Side-chain replacements in a nanobody directed at an HPt domain

The starting design was a 126-residue nanobody modelled with all three complementarity-determining regions (CDRs) against a largely helical face of its target, an HPt domain-containing protein from Pseudomonadota.

Target sequence: METKPSTVPMDLPALREMLGGSDDLVGIILGKFRPEIEADISQLQVLVETDDIDAEAVRSLAHRLKGSCSNTKTLPMAEIAQALQFSMAGGDLVTAKPLVEALVTERARLEEYLSQQGY

Starting nanobody: EVQLVESGGGLVQPGGSLRLSCAASGFTYFSIAAIHWVRRAPGKGEELVARINLLLGITYYADSVKGRFTISADISKNTAYLQMNSLRVEDTAVYYCARSYGFSPGPPGLSPIEHWGQGTLVTVSS

Computed backbone of the complex, before any changes:
Amino acid sequence: METKPSTVPMDLPALREMLGGSDDLVGIILGKFRPEIEADISQLQVLVETDDIDAEAVRSLAHRLKGSCSNTKTLPMAEIAQALQFSMAGGDLVTAKPLVEALVTERARLEEYLSQQGY
Amino acid sequence: EVQLVESGGGLVQPGGSLRLSCAASGFTYFSIAAIHWVRRAPGKGEELVARINLLLGITYYADSVKGRFTISADISKNTAYLQMNSLRVEDTAVYYCARSYGFSPGPPGLSPIEHWGQGTLVTVSS
Repeated sequence: METKPSTVPMDLPALREMLGGSDDLVGIILGKFRPEIEADISQLQVLVETDDIDAEAVRSLAHRLKGSCSNTKTLPMAEIAQALQFSMAGGDLVTAKPLVEALVTERARLEEYLSQQGY
Repeated sequence: EVQLVESGGGLVQPGGSLRLSCAASGFTYFSIAAIHWVRRAPGKGEELVARINLLLGITYYADSVKGRFTISADISKNTAYLQMNSLRVEDTAVYYCARSYGFSPGPPGLSPIEHWGQGTLVTVSS
């Protein structure tokens, strides 16, 4: 998938403000969030590598991922997760693999960004 | 918020050409969705004219416009286009741009449309 992201992967200033300005809480939240989304995306990769994709399982996991990303101001990834959620709810199984690949690419972008920001 | 703004409508004689534009904003990823052109002629229901699935690169055209209309997109400008050639009086309608996620690649029923533009009027008349 060829896209041009127009925003940073995570709005760290907004996340910090939501957490009362606490750098310590940002660190704690990211420490839980990053392994969580890695696991979610890995499971999505497994789920879409079959010819008989379980659309409800993919939809449910995409919904959880969207929520986690929204809560941490990780809006570009939340957008992809939402597209995956809606595609599965509509029975559009052909888009599952390309959208999961977009999640993998966006996660790599997020990880590079967080590393550059000192996390 | 997502916004879709159509432009390029107007008055044209039969046999003429117009190019409609649909500028989209309010998202990070333009190409994870499908863009539709839907028209509504006076006193008629909505007709899906053309669709492009930007993720899959697949296009659809209504039989009434095949060979005359071409849908395309410029991802770098977040803009979709409808090139309308060999226009006929029956092409007169308000043309709407619409955006959706998730749709069947087969003949379209109206999938849930996430966002609609406000429309642009095309009048084909002598």

All structures and changes in binding were predicted, not measured. Residues are numbered sequentially along each chain, without an antibody scheme.

In CDR1, T28 and Y29 lay between the target's N-terminal segment and the helix bearing P76 and E79, while I32 rested among target M1, E79, I80, A83 and L99. In CDR2, L55 and L56 covered target V94, T95, P98 and L99. CDR3 set Y101 and E114 against target F86 and made backbone hydrogen bonds to target S87 and D92. This design was the first reference, meaning the best design so far, from which each mutant was made and against which it was judged.

The first mutant combined I to L at position 32 with G to R at position 102, and its predicted binding paralleled that of the reference. Leucine kept target M1 and I80 but gave up E79, A83 and L99. Arginine exchanged the backbone hydrogen bond to target S87 for packing against G90. Their effects may have offset each other, and neither was retained.

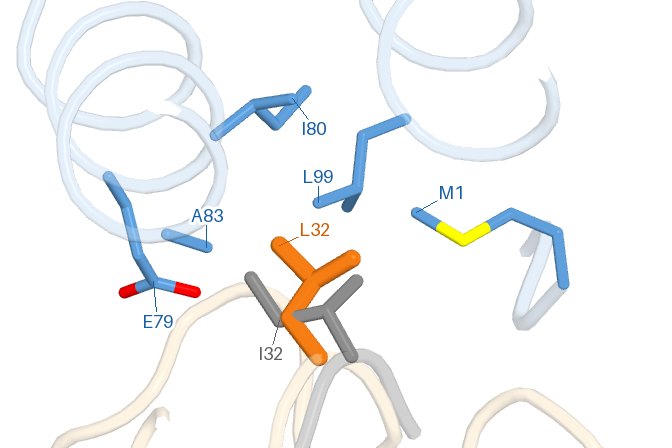
I to L at position 32, with the old side chain gray, the new one orange, and target M1, E79, I80, A83 and L99 blue. These views use one predicted model apiece and draw its polar contacts as dashes; only those that persist from model to model count as bonds in the text.

With I to V at position 32, the nanobody was expected to bind worse. It could not be placed reliably on the target. Valine is one carbon shorter and may have been too small for the largely hydrophobic patch that isoleucine spanned.

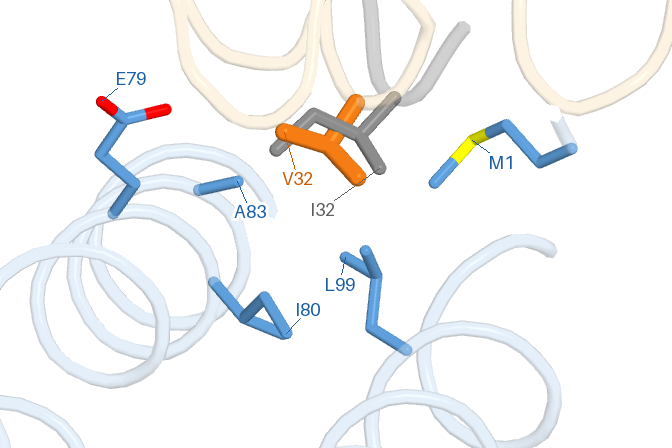
I to V at position 32, among target M1, E79, I80, A83 and L99.

A mutant carrying I to Y at position 32 and Y to D at position 101 was computed to associate less readily than the reference. Its placement was also uncertain. Tyrosine may have crowded the isoleucine site, and aspartate would poorly replace a ring against target A83 and F86, but the two effects were not separated.

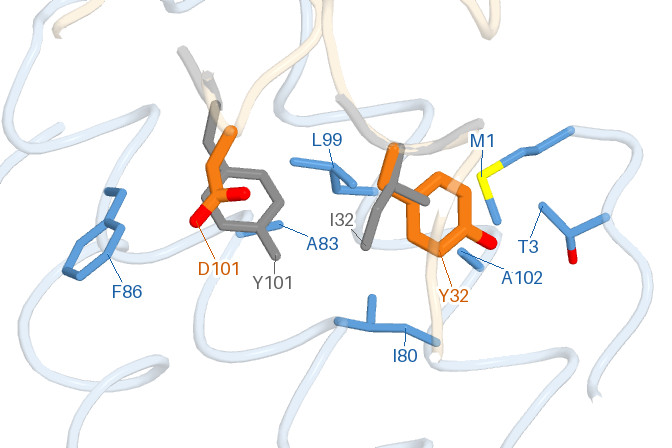
I to Y at position 32 and Y to D at position 101, laid onto the earlier design's pose near target I80, A83, F86 and L99.

Replacement of T to Y at position 28 gave predicted binding that far outperformed the reference. Threonine had touched target P5 and P76 and hydrogen-bonded to T7. Tyrosine lost that bond but packed against target P5, T7, L75, P76 and E79, keeping the backbone hydrogen bond to E79. The ring's broader coverage probably explained the gain, even though binder Y29 stopped packing against E79. This mutant became the reference.

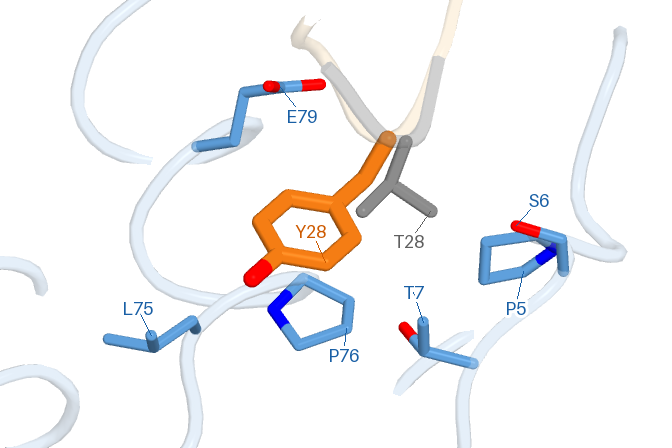
T to Y at position 28, beside target P5, T7, L75, P76 and E79.

With F to V at position 103, the nanobody was expected to bind better. In the reference, phenylalanine leaned on target D92 and T95, whereas valine kept only the backbone hydrogen bond to D92. Elsewhere, binder Y29 gained contact with target M1. The ring appeared dispensable, although the local contacts did not explain the improvement. Valine was carried forward.

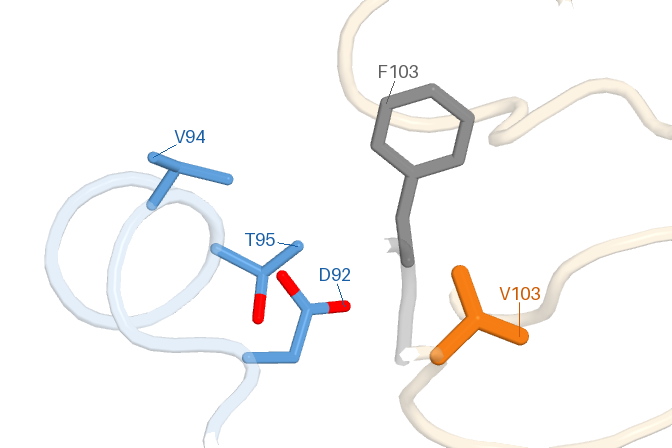
F to V at position 103, near target D92, V94 and T95.

Changing F to H at position 27 made computed association far less favorable. Both rings only grazed target E79, but binder Y29 lost its contact with target M1. Phenylalanine may therefore have mattered indirectly, by supporting the shape of CDR1.

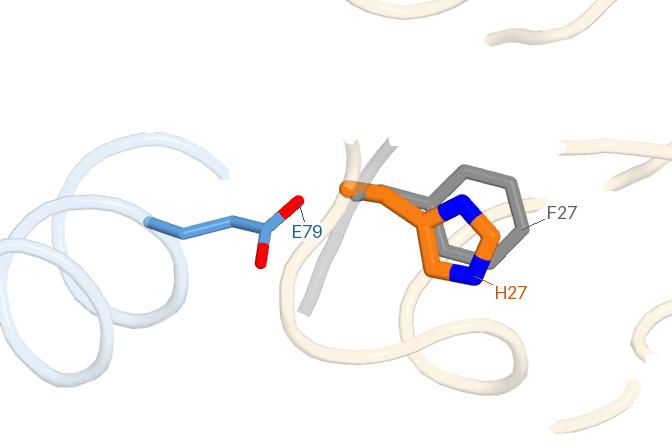
F to H at position 27, next to target E79.

The mutant with G to D at position 57 and P to L at position 105 underperformed the reference in predicted binding. Neither residue at position 57 engaged the target consistently. Proline had brushed target G91 and D92, while leucine reached V94. That added contact did not explain the decline, and removing either glycine or proline may have altered a loop's conformation.

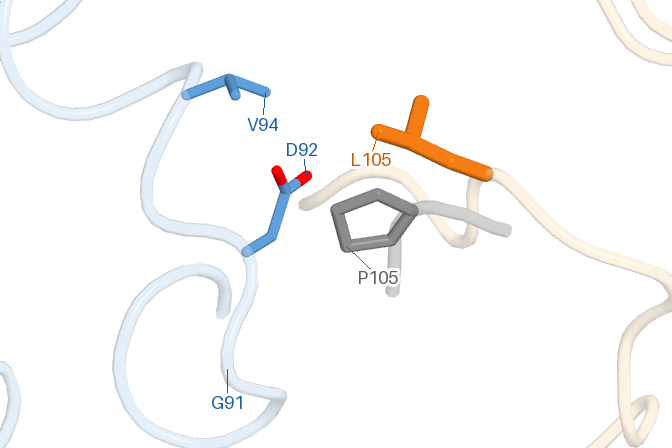
P to L at position 105, near target G91, D92 and V94.

Combining S to W at position 31 with L to Q at position 56 was expected to weaken binding. Serine had scarcely met target M1, and tryptophan lay against A102. Glutamine kept target V94 but lost T95. Binder I32 and L55 also lost target I80 and P98, respectively, suggesting that one or both replacements disturbed neighboring packing.

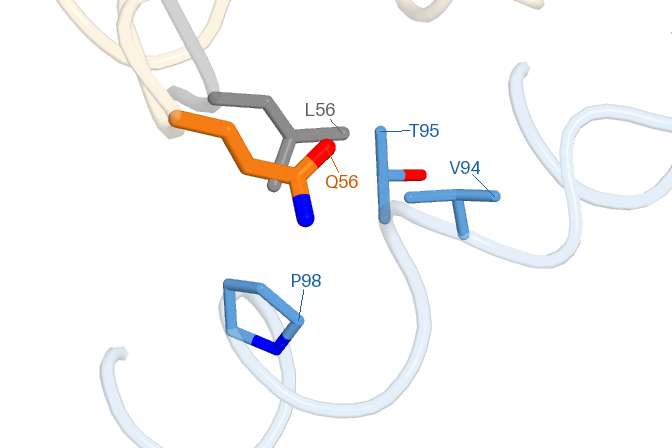
L to Q at position 56, beside target V94, T95 and P98.

With G to Q at position 102, the modelled nanobody associated less readily. Glycine's backbone hydrogen bond to target S87 gave way to a bond from glutamine to the backbone of target G90, and the backbone of binder Y101 took over S87. These exchanges offered no clear explanation for the loss.

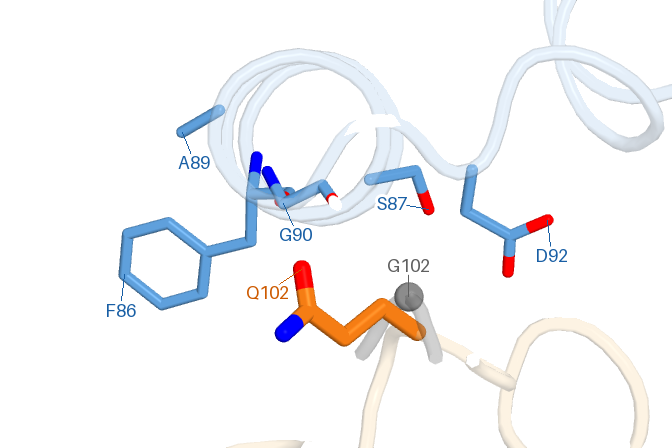
G to Q at position 102, near target F86, S87, G90 and D92.

Changing Y to Q at position 28 left predicted binding far below that of the reference. Glutamine retained the contacts with target L75, P76 and E79 and hydrogen-bonded to T7 instead of packing against it. Binder positions 27 and 28 also gained backbone hydrogen bonds to target S6. As with threonine, polar bonding apparently could not match a broad aromatic surface.

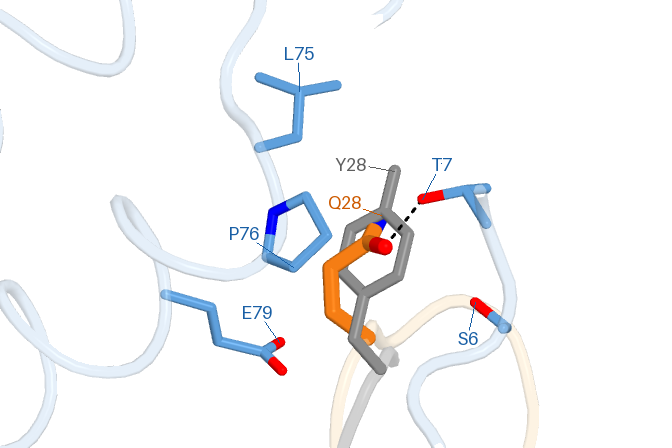
Y to Q at position 28, beside target S6, T7, L75, P76 and E79.

The mutant with L to K at position 56 was expected to bind worse. Lysine kept target V94 but lost T95, and binder Y29 parted from target M1. A long, charged side chain may have been ill suited to lie beside the nonpolar V94.

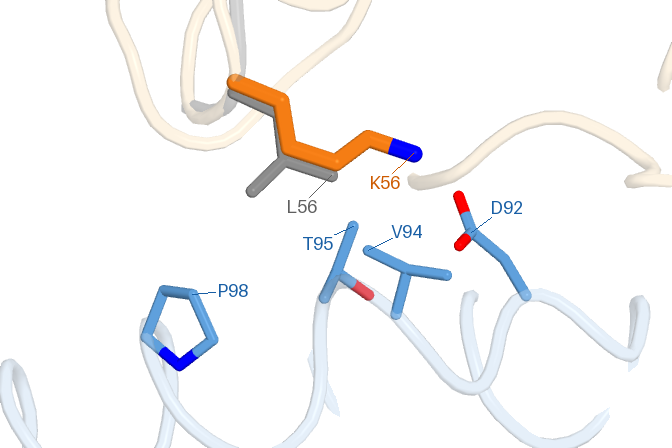
L to K at position 56, near target D92, V94, T95 and P98.

Together, F to N at position 27 and I to Y at position 32 gave a mutant computed to associate far less readily. No dependable bound arrangement emerged. Lost support for CDR1 and crowding near target I80 and A83 were both plausible causes.

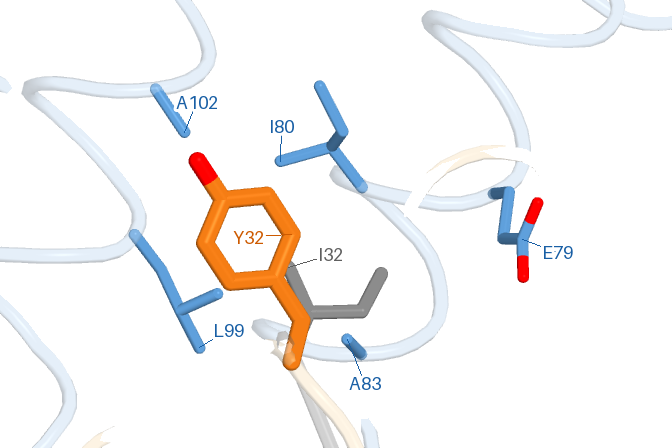
I to Y at position 32, among target E79, I80, A83, L99 and A102.

With Y to Q at position 29, predicted binding fell far short of the reference. Glutamine preserved the backbone hydrogen bond to target E79 and contact with I80. It lost tyrosine's packing against target M1, P76 and E106 and the hydrogen bond to E106, suggesting roles for both ring and hydroxyl.

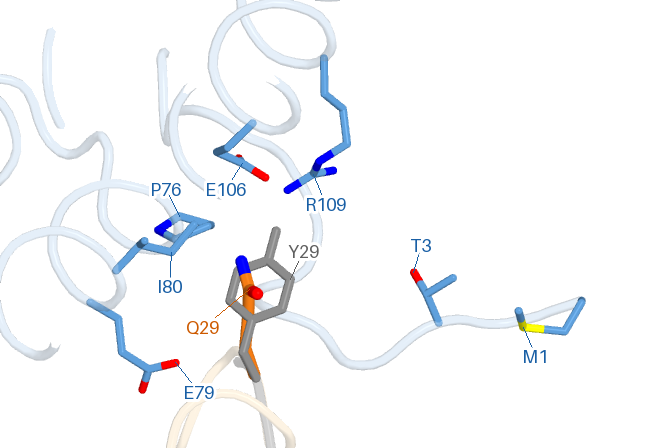
Y to Q at position 29, among target M1, P76, E79, I80 and E106.

The mutant pairing L to V at position 56 with E to R at position 114 was expected to bind better. Valine lost target T95 and only skimmed V94 and P98, while arginine lay against target F86 as glutamate had. Elsewhere, binder Y29 gained target P5, binder I32 gained target M1, and binder N53 hydrogen-bonded to target D92. The interface may have settled more closely, though neither replacement could be credited alone. Both entered the reference.

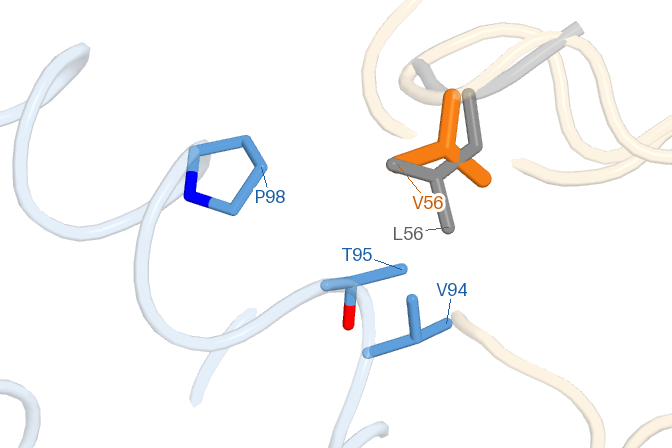
L to V at position 56, beside target V94, T95 and P98.

With I to K at position 32, the modelled nanobody associated far less readily. Lysine kept target L99 and reached A102 but abandoned M1, E79, I80 and A83. Its charge was probably unwelcome in this mostly nonpolar site.

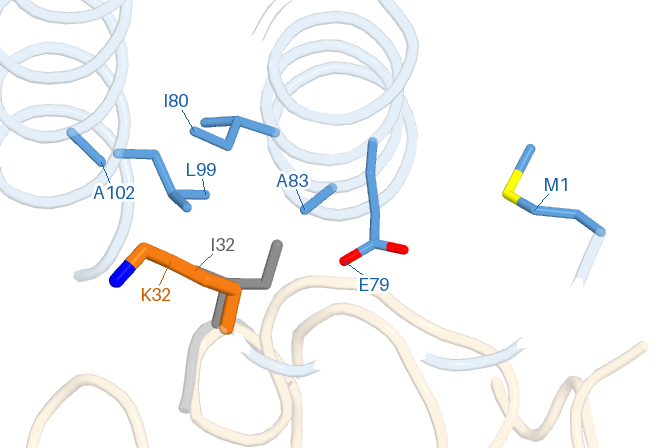
I to K at position 32, among target M1, E79, I80, A83, L99 and A102.

The best design overall carried T to Y at position 28, L to V at position 56, F to V at position 103 and E to R at position 114. Its interface was modelled with confidence, and its predicted binding was far better than that of the starting design.

Final nanobody: EVQLVESGGGLVQPGGSLRLSCAASGFYYFSIAAIHWVRRAPGKGEELVARINLLVGITYYADSVKGRFTISADISKNTAYLQMNSLRVEDTAVYYCARSYGVSPGPPGLSPIRHWGQGTLVTVSS

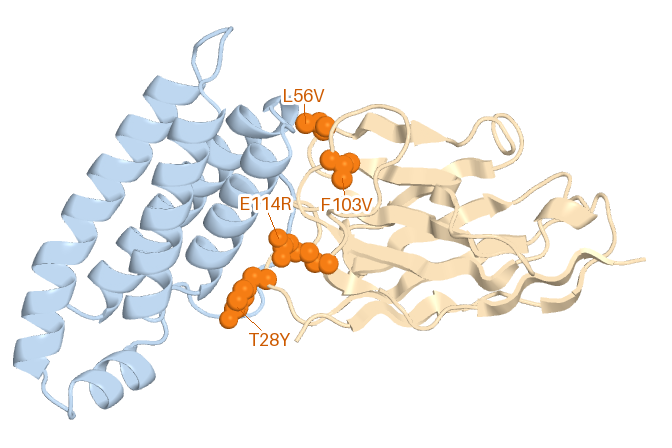
The whole final complex, with the target pale blue, the binder pale orange and the side chains that differ from the start as orange spheres.

Taken together, the predictions favored an interface anchored by CDR1. They preferred tyrosine at position 28 across target T7, L75, P76 and E79, tyrosine at position 29 reaching target E106, and an aliphatic side chain of isoleucine's size at position 32 against target I80, A83 and L99. Around this core, binder L55 covered target T95, P98 and L99, binder Y101 and R114 met target F86, and binder N53 and the V103 backbone hydrogen-bonded to target D92. Valine was preferred to phenylalanine at position 103, while V56 and R114 were supported only as a pair. The predictions argued against glutamine in place of either CDR1 tyrosine, smaller, aromatic or charged residues at position 32, long polar residues at position 56, and polar replacements of binder F27, despite its slight contact with the target. Extra hydrogen bonds did not make up for lost aromatic packing.